# Mutating a nanobody against a KOW domain-containing protein

The target is a KOW domain-containing protein from Gammaproteobacteria.

Target sequence: MEKEFYEGNRSKTMPFVINDTVEITFGPAEGKLAVVISIDPNELSMSYLVEQGDGSGDLVIEAKHLKLI

Starting nanobody, with sequential numbering: QVQLQESGGGLVQSGGSLRLSCAASRNFSFRYEAGWYRQAPGNQRELVASITGSGRTDYVDSVKGRFTISRDIAENTVYLQMNSLNPEDTAVYYCKGLDVRNGRLFFYWGKGTQVTVSS

The predicted pose of the binder on its target:
């Protein structure tokens, strides 16, 4: 799982990979652009650490609330 | 080479208004997220206002209700209308434009324009 993320190997279980450019689609940051920098997996869902393009800092966002640009 | 150029800064009395403009060279288009940032002496550069590709806006609390970010795609320009200025707004203001090419995010900064608010 972590290896496929850092090697850029997309799959159904790894929809986003390192350095992907994404748009946040839900919550206070909806519409903002970000770059995927890490995974934060848990038992039931995939979340990603993303660095916001505006410099406001990093966010942990569930995969279902990210859109690949 | 992408170039962003701010204009509209200057000296203004407290309570006054200024409108900043950020024009982009023809090899860049303000179709994605853009923002205005400011830096006062001795401080870090801080985000002031942002506008998304869809046109949603956000502001730091200290400028809400006083500042308005807007964009004119046809003129390839982003604006910051600054009303009810106070001395704490004194800073160099920078424009930042985001672009996405081949799935990669790129950032471009303007050179800045000085805003000075006298008491």
């Amino acid at each position: 799982m972590e290896k496929e993320f850092y090697e850029g190997n997309r799959s159904k279980t790894m929809p986003f990979v390192i350095n992907d450019t994404v748009e946040i689609t839900f919550g206070p940051a909806e519409g903002k652009l970000a770059v995927v920098i890490s995974i934060d997996p848990n038992e039931l869902s995939m979340s990603y650490l993303v660095e916001q393009g505006d410099g406001s800092g990093d966010l942990v966002i569930e995969a279902k609330h990210l859109k690949l640009i | 080479q992408v170039q962003l150029q701010e204009s509209g800064g200057g000296l203004v009395q407290s309570g006054g208004s200024l409108r900043l403009s950020c024009a982009a060279s023809r090899n860049f288009s303000f179709r994605y997220e853009a923002g205005w940032y400011r830096q006062a002496p001795g401080n870090q550069r801080e985000l002031v206002a942002s506008i998304t590709g869809s046109g949603r806006t956000d502001y730091v609390d200290s400028v809400k209700g006083r500042f308005t970010i807007s964009r004119d795609i046809a003129e390839n320009t982003v604006y910051l209308q600054m009303n009810s200025l106070n001395p704490e707004d004194t800073a160099v203001y920078y424009c930042k434009g985001l672009d996405v090419r081949n799935g990669r995010l790129f950032f471009y900064w303007g050179k800045g324009t000085q805003v000075t608010v006298s008491s």

Every structure and outcome here is a computed prediction, and none comes from an experiment.

## Round 1: D58N

Q: The binder's D58, in CDR2, has no lasting contact with the target. What happens when its acid becomes an amide?

A: D58N is predicted to be very harmful, and the starting design remains the baseline. The variant has no reliable binding pose, which the contacts do not explain.

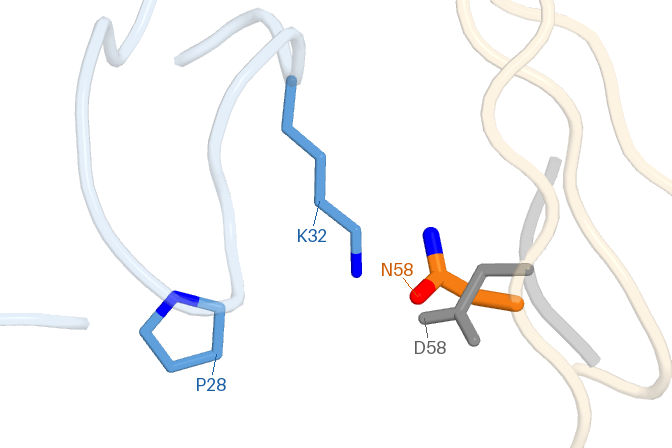
D58N near target P28 and K32, with the old side chain gray, the new one orange and target residues blue. Each close-up shows one of several predicted models, with close polar atoms joined by dashes; only those that persist from model to model count as bonds in the text.

## Round 2: L98E+V100L+L105M

Q: In CDR3, L98 rests on target L33 and G53, and V100 on target T21 and I69. L105 covers target T21, L33 and V35, its backbone hydrogen-bonding to T21. How does replacing all three fare?

A: The calculation strongly disfavors it and finds no convincing pose. A charge among nonpolar contacts may be costly, but no mutation is isolated.

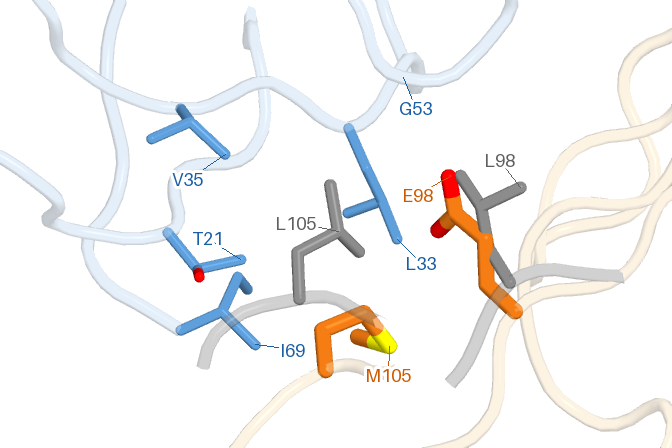
L105M and L98E, overlaid on the earlier pose, with target T21, L33, V35 and G53.

## Round 3: E33R+T52E+L105I

Q: E33, in CDR1, forms a salt bridge with target K32 and hydrogen-bonds to the target L33 backbone, though it lies near the like-charged target D54. T52, in CDR2, touches target G31. What if both change charge while L105 becomes its isomer?

A: The set is predicted to be very harmful, leaving the pose uncertain. Arginine could repel target K32, although either other mutation may contribute.

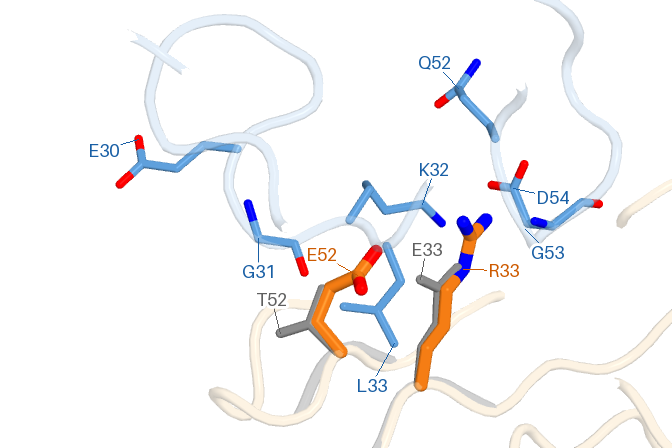
E33R and T52E, overlaid on the earlier pose, with target G31, K32, L33 and D54.

## Round 4: E33I+R104N+L105F

Q: R104, in CDR3, only grazes target T21. What follows if it shortens, E33 turns nonpolar and L105 turns aromatic?

A: This combination is heavily disfavored, with no dependable pose. Isoleucine cannot make glutamate's polar contacts, and phenylalanine may crowd the patch around target V35; either could matter.

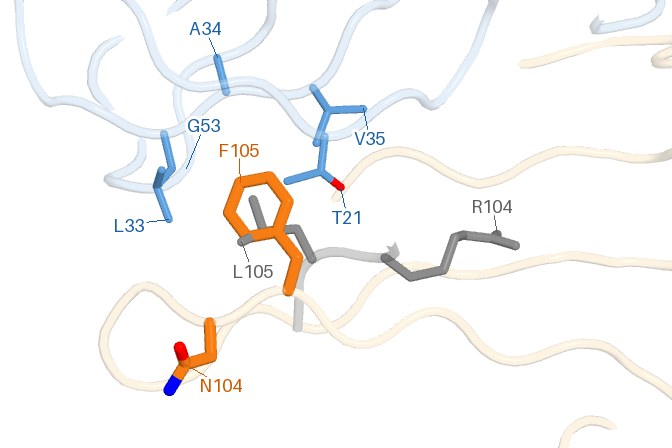
L105F and R104N with target T21, L33 and V35.

## Round 5: E33Q+K96Y+F107W

Q: In CDR3, K96 hydrogen-bonds to the target G53 backbone, while F107 has no regular partner. How do larger aromatics there fare alongside a neutral residue 33?

A: They are predicted to be harmful, so the starting design stays. Q33 keeps the bond to target L33 and adds one to target D54, against which Y96 and W107 pack. However, the salt bridge and K96's bond disappear, as do the bonds from binder Y37 to target D54 and binder S50 to target K32. The added packing apparently cannot repay those losses.

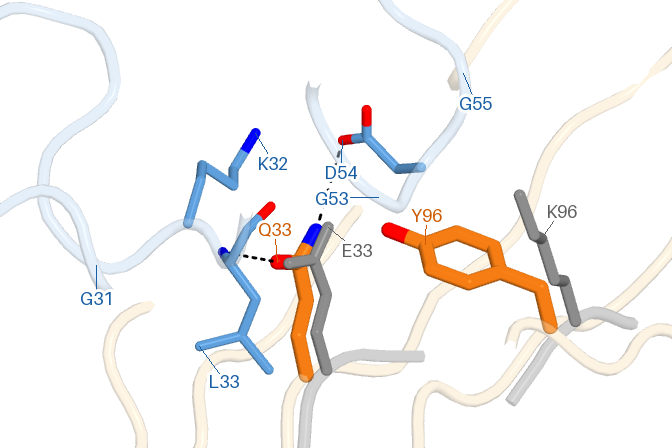
E33Q and K96Y with target K32, L33, G53 and D54.

## Round 6: E33D+D99N+R101E

Q: D99 and R101, in CDR3, make no consistent target contact. What if they change while E33, the partner of target K32, shortens but stays acidic?

A: The calculation favors this, and all three mutations enter the baseline. D33 packs on target L33 and retains the bond to its backbone. Target K32 loses the salt bridge and its bond to binder S50, but gains packing from binder T52. N99 and E101 remain out of contact. The shorter acid may fit better, though the credit cannot be divided.

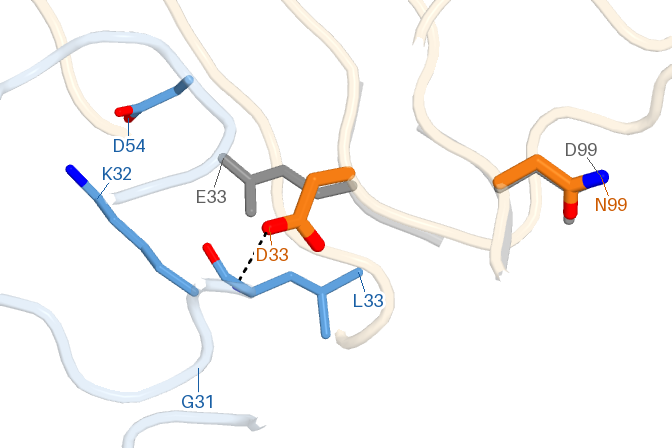
E33D and D99N with target G31, K32, L33 and D54.

## Round 7: F30L+D33R+T52S

Q: F30, in CDR1, lacks a steady contact, D33 holds target L33, and T52 lies against target G31 and K32. What comes of changing them together?

A: A large predicted harm, and no trustworthy pose. Arginine again puts a positive charge near target K32, and serine removes a methyl group that may help packing; their effects are not separated.

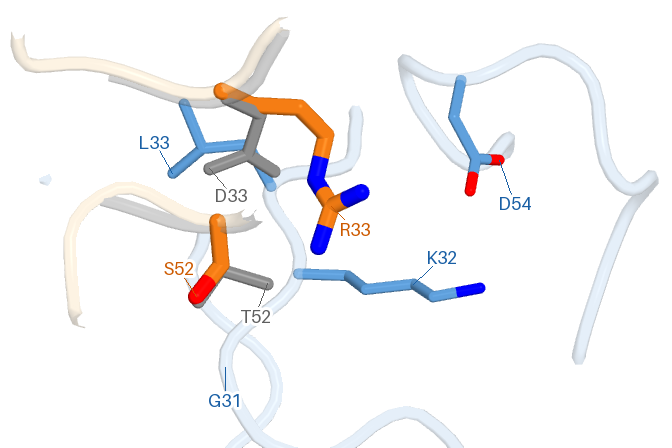
D33R and T52S, overlaid on the earlier pose, with target G31, K32 and L33.

## Round 8: G103T

Q: G103, in CDR3, hydrogen-bonds to target T21 through its backbone. What does adding a side chain do?

A: G103T is disfavored and is not kept. T103 still bonds to target T21, including backbone to backbone, so the contacts do not explain the decline. Perhaps the loop prefers glycine's conformational freedom.

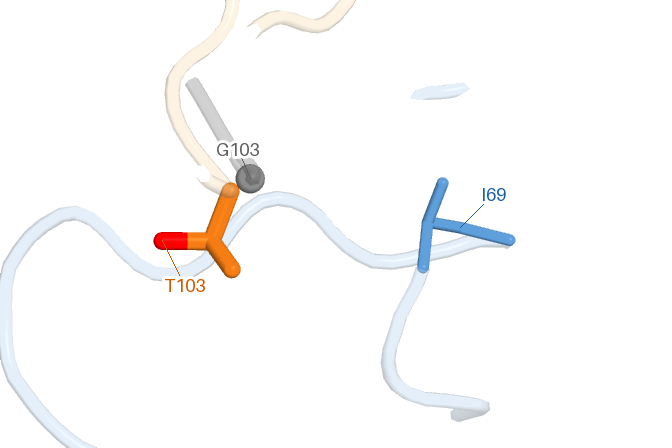
G103T with target I69.

## Round 9: V100H+R104Y+L105F

Q: In this baseline, R104 packs on target N19 and bonds to its backbone, while V100 and L105 flank target T21. How do rings at all three positions fare?

A: They are predicted to be severely harmful, and no clear pose emerges. Their combined bulk may keep CDR3 from lying against the target's strands.

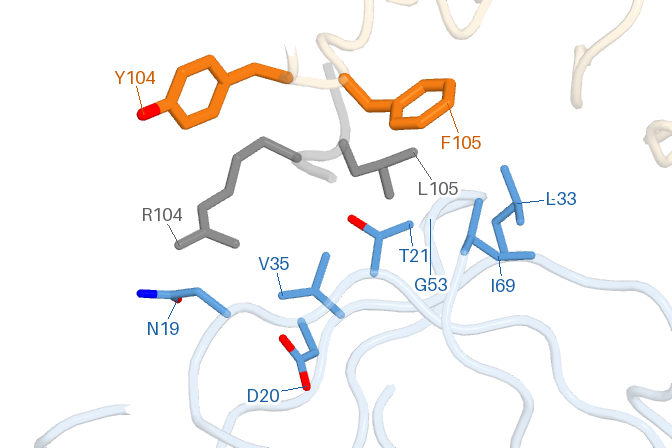
L105F and R104Y, overlaid on the earlier pose, with target N19, T21, L33 and V35.

## Round 10: Y32F+D33N+G103E

Q: Y32, in CDR1, and D33 both touch target L33, and G103 meets target T21. What if they lose a hydroxyl, lose a charge and gain an acid, respectively?

A: The calculation strongly disfavors the trio and cannot place it reliably. Neutralizing D33 or restricting the loop at G103 could each be responsible.

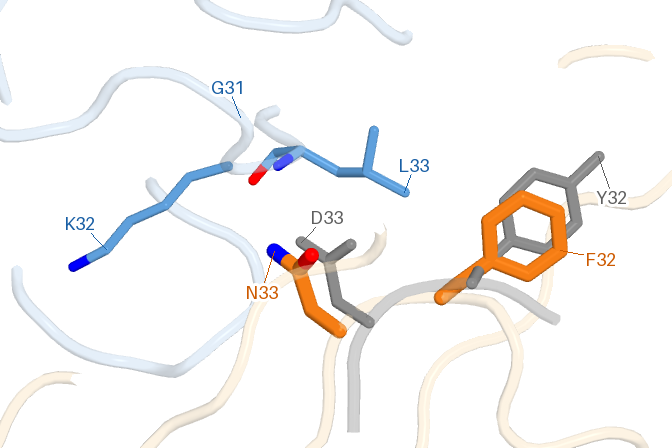
D33N and Y32F with target G31, K32 and L33.

## Round 11: T52W

Q: T52 sits against target G31 and K32. What does the largest side chain do there?

A: T52W is predicted to be very harmful, with no settled pose. A target glycine lets the binder approach closely, probably leaving little room for an indole ring.

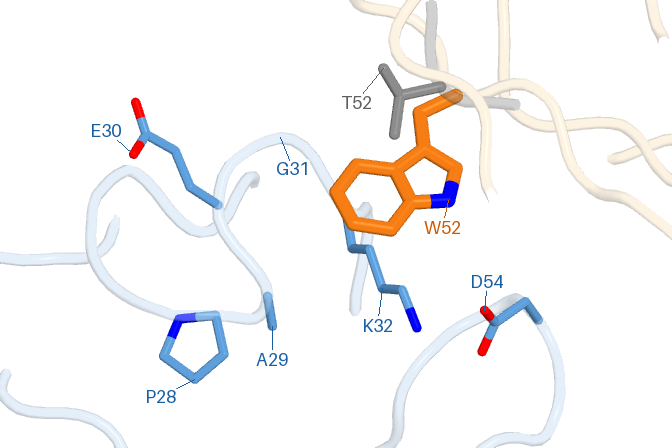
T52W with target E30, G31 and K32.

## Round 12: T52N

Q: How does asparagine, much nearer threonine's size, fare against the same target G31 and K32?

A: It too is strongly disfavored and lacks a reliable pose. Size alone is therefore an unlikely explanation; threonine's branched shape, methyl group or hydroxyl may matter.

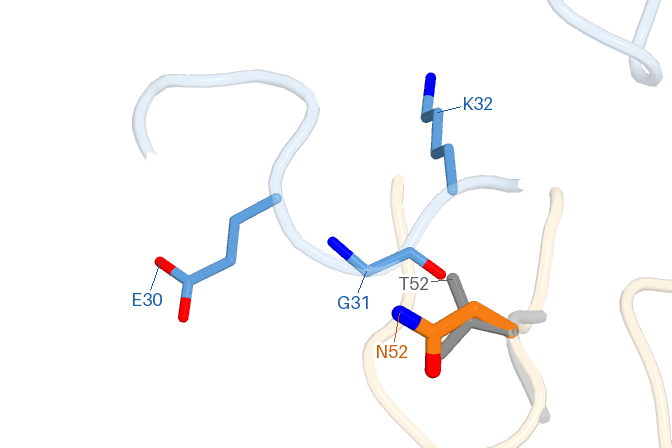
T52N with target E30, G31 and K32.

## Round 13: K96I+G103Y+L105R

Q: K96 bonds to target G53, G103 to target T21, and L105 covers target T21, L33 and V35. What happens when all three change character?

A: The predicted harm is large, and the pose is unresolved. Isoleucine cannot donate lysine's hydrogen bond, tyrosine replaces a flexible glycine, and arginine brings charge to a nonpolar patch. Any of these might contribute.

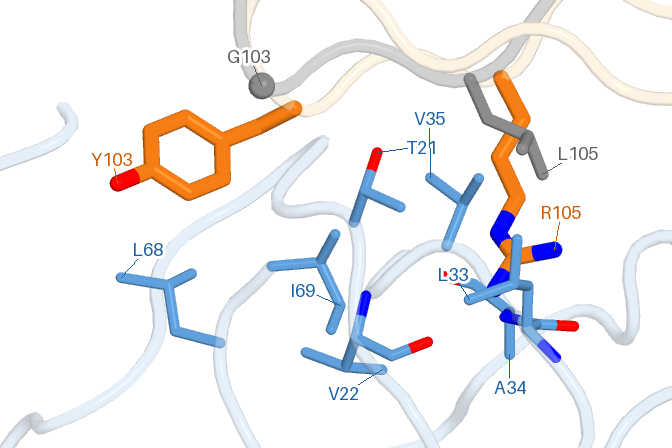
L105R and G103Y, overlaid on the earlier pose, with target T21, L33, V35 and I69.

## Round 14: D33G

Q: D33 packs on target L33 and bonds to its backbone. What does removing the side chain do?

A: The calculation heavily disfavors D33G, finding no credible pose. This lone mutation suggests that aspartate anchors the interface, although glycine could also loosen the binder's backbone.

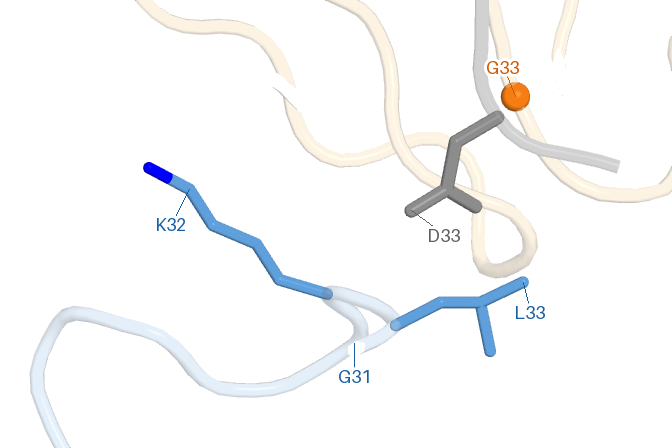
D33G with target G31, K32 and L33.

## Round 15: L105Q

Q: L105 lies across target T21, L33 and V35. How does a polar residue of similar size fare?

A: L105Q is predicted to be very harmful and yields no dependable pose. Its backbone could still bond to target T21, so the likely problem is an amide fitting poorly on a nonpolar surface.

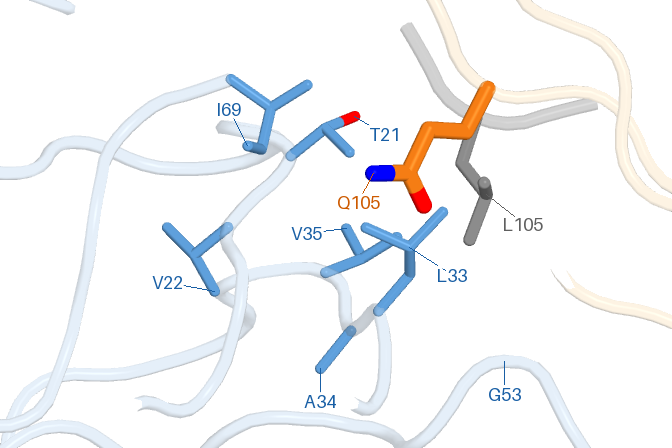
L105Q, overlaid on the earlier pose, with target T21, L33 and V35.

## Round 16: L98M

Q: L98 packs against target L33 and G53. What does an unbranched hydrophobic side chain do here?

A: L98M is predicted to be very helpful and joins the baseline. M98 keeps target G53 and trades target L33 for D54. Binder L47 and S50 also gain packing on target D54, and S50 hydrogen-bonds to it. Flexible methionine may let this target loop settle more closely against the nanobody.

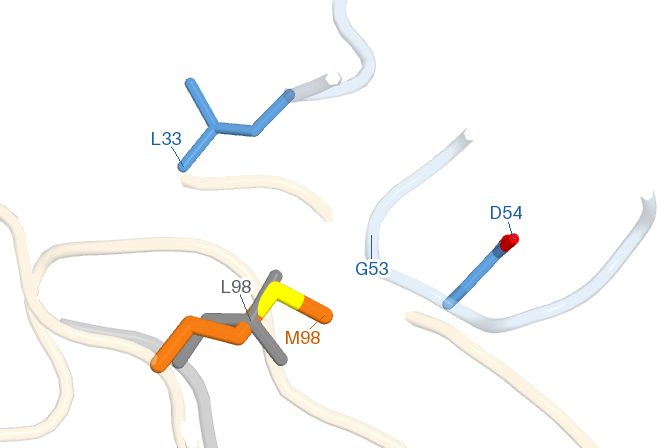
L98M with target L33, G53 and D54.

## Round 17: D58Y

Q: In the present baseline, D58 packs on target K32 and forms a salt bridge with it. What follows from exchanging it for tyrosine?

A: The calculation favors D58Y, which is carried forward. Y58 packs on target A29 and K32 and hydrogen-bonds to the target E30 backbone. That broader contact seems to outweigh the salt bridge. Asparagine in round 1, on an earlier baseline, also removed the charge but offered no ring in return.

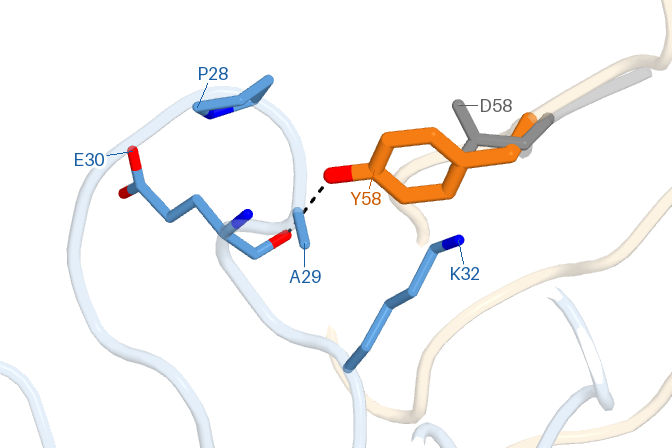
D58Y with target P28, A29, E30 and K32.

## Round 18: L105V

Q: L105 now packs on target T21 and V35 and keeps its backbone bond to T21. How does a shorter hydrophobic residue fare?

A: L105V is strongly disfavored, leaving no convincing pose. Being nonpolar is apparently insufficient, and leucine's reach and shape probably matter too.

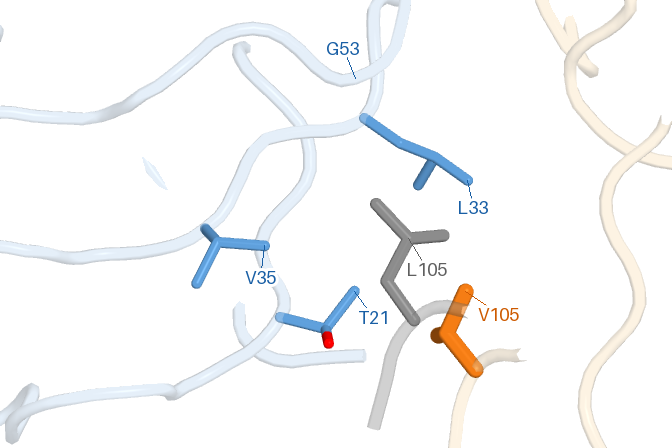
L105V, overlaid on the earlier pose, with target T21, L33 and V35.

## Round 19: D33N+Y58R+R104S

Q: D33 holds target L33, Y58 spans target A29, E30 and K32, and R104 touches target N19. What does replacing them together do?

A: It is predicted to be very harmful, with no reliable pose, so the baseline stands. R58 may repel target K32, but the changes at binder positions 33 and 104 could share responsibility.

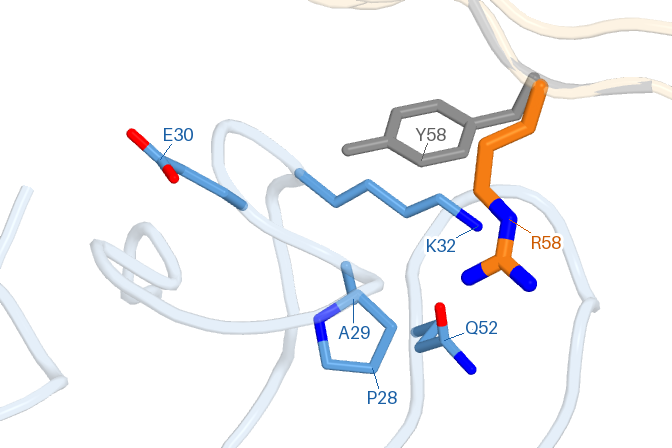
Y58R, overlaid on the earlier pose, with target A29, E30 and K32.

## The resulting design

The best design comes from round 17 and carries E33D+D58Y+L98M+D99N+R101E. The calculation favors it far above the starting nanobody and models its interface with confidence.

Final sequence: QVQLQESGGGLVQSGGSLRLSCAASRNFSFRYDAGWYRQAPGNQRELVASITGSGRTYYVDSVKGRFTISRDIAENTVYLQMNSLNPEDTAVYYCKGMNVENGRLFFYWGKGTQVTVSS

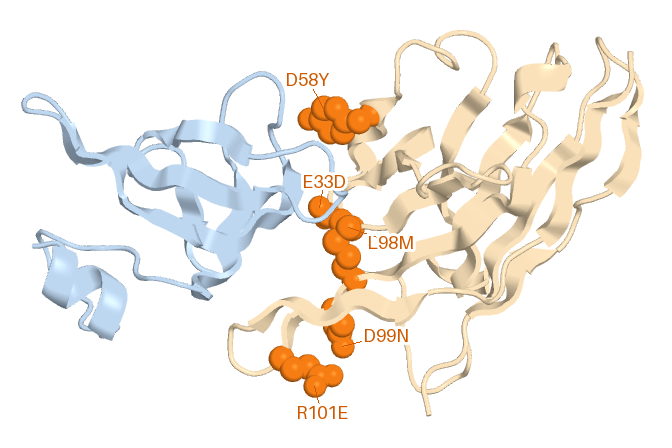
The final complex, with the target pale blue, the binder pale orange and side chains that differ from the start as orange spheres.

## What this target wants

Along the target's A29 to L33 stretch, the predictions favor aspartate at binder position 33, threonine at 52 and tyrosine at 58. Binder Y32 adds packing on target L33, and binder R56 pairs with target E30.

At the target's G53 and D54 loop, they favor flexible, hydrophobic methionine at binder position 98, surrounded by binder Y37, L47, S50, K96 and F107. Around target T21 and V35, they favor leucine at binder position 105 and glycine at 103, with binder V100 reaching target I69 and binder R104 touching target N19.

The calculations argue against removing the side chain at binder position 33, placing tryptophan or asparagine at 52, threonine at 103, or glutamine or valine at 105. Every variant without an acid at 33 is disfavored, though most carry other mutations. Overall, close fit and hydrogen bonds to the target backbone appear to count for more in these predictions than salt bridges to target K32.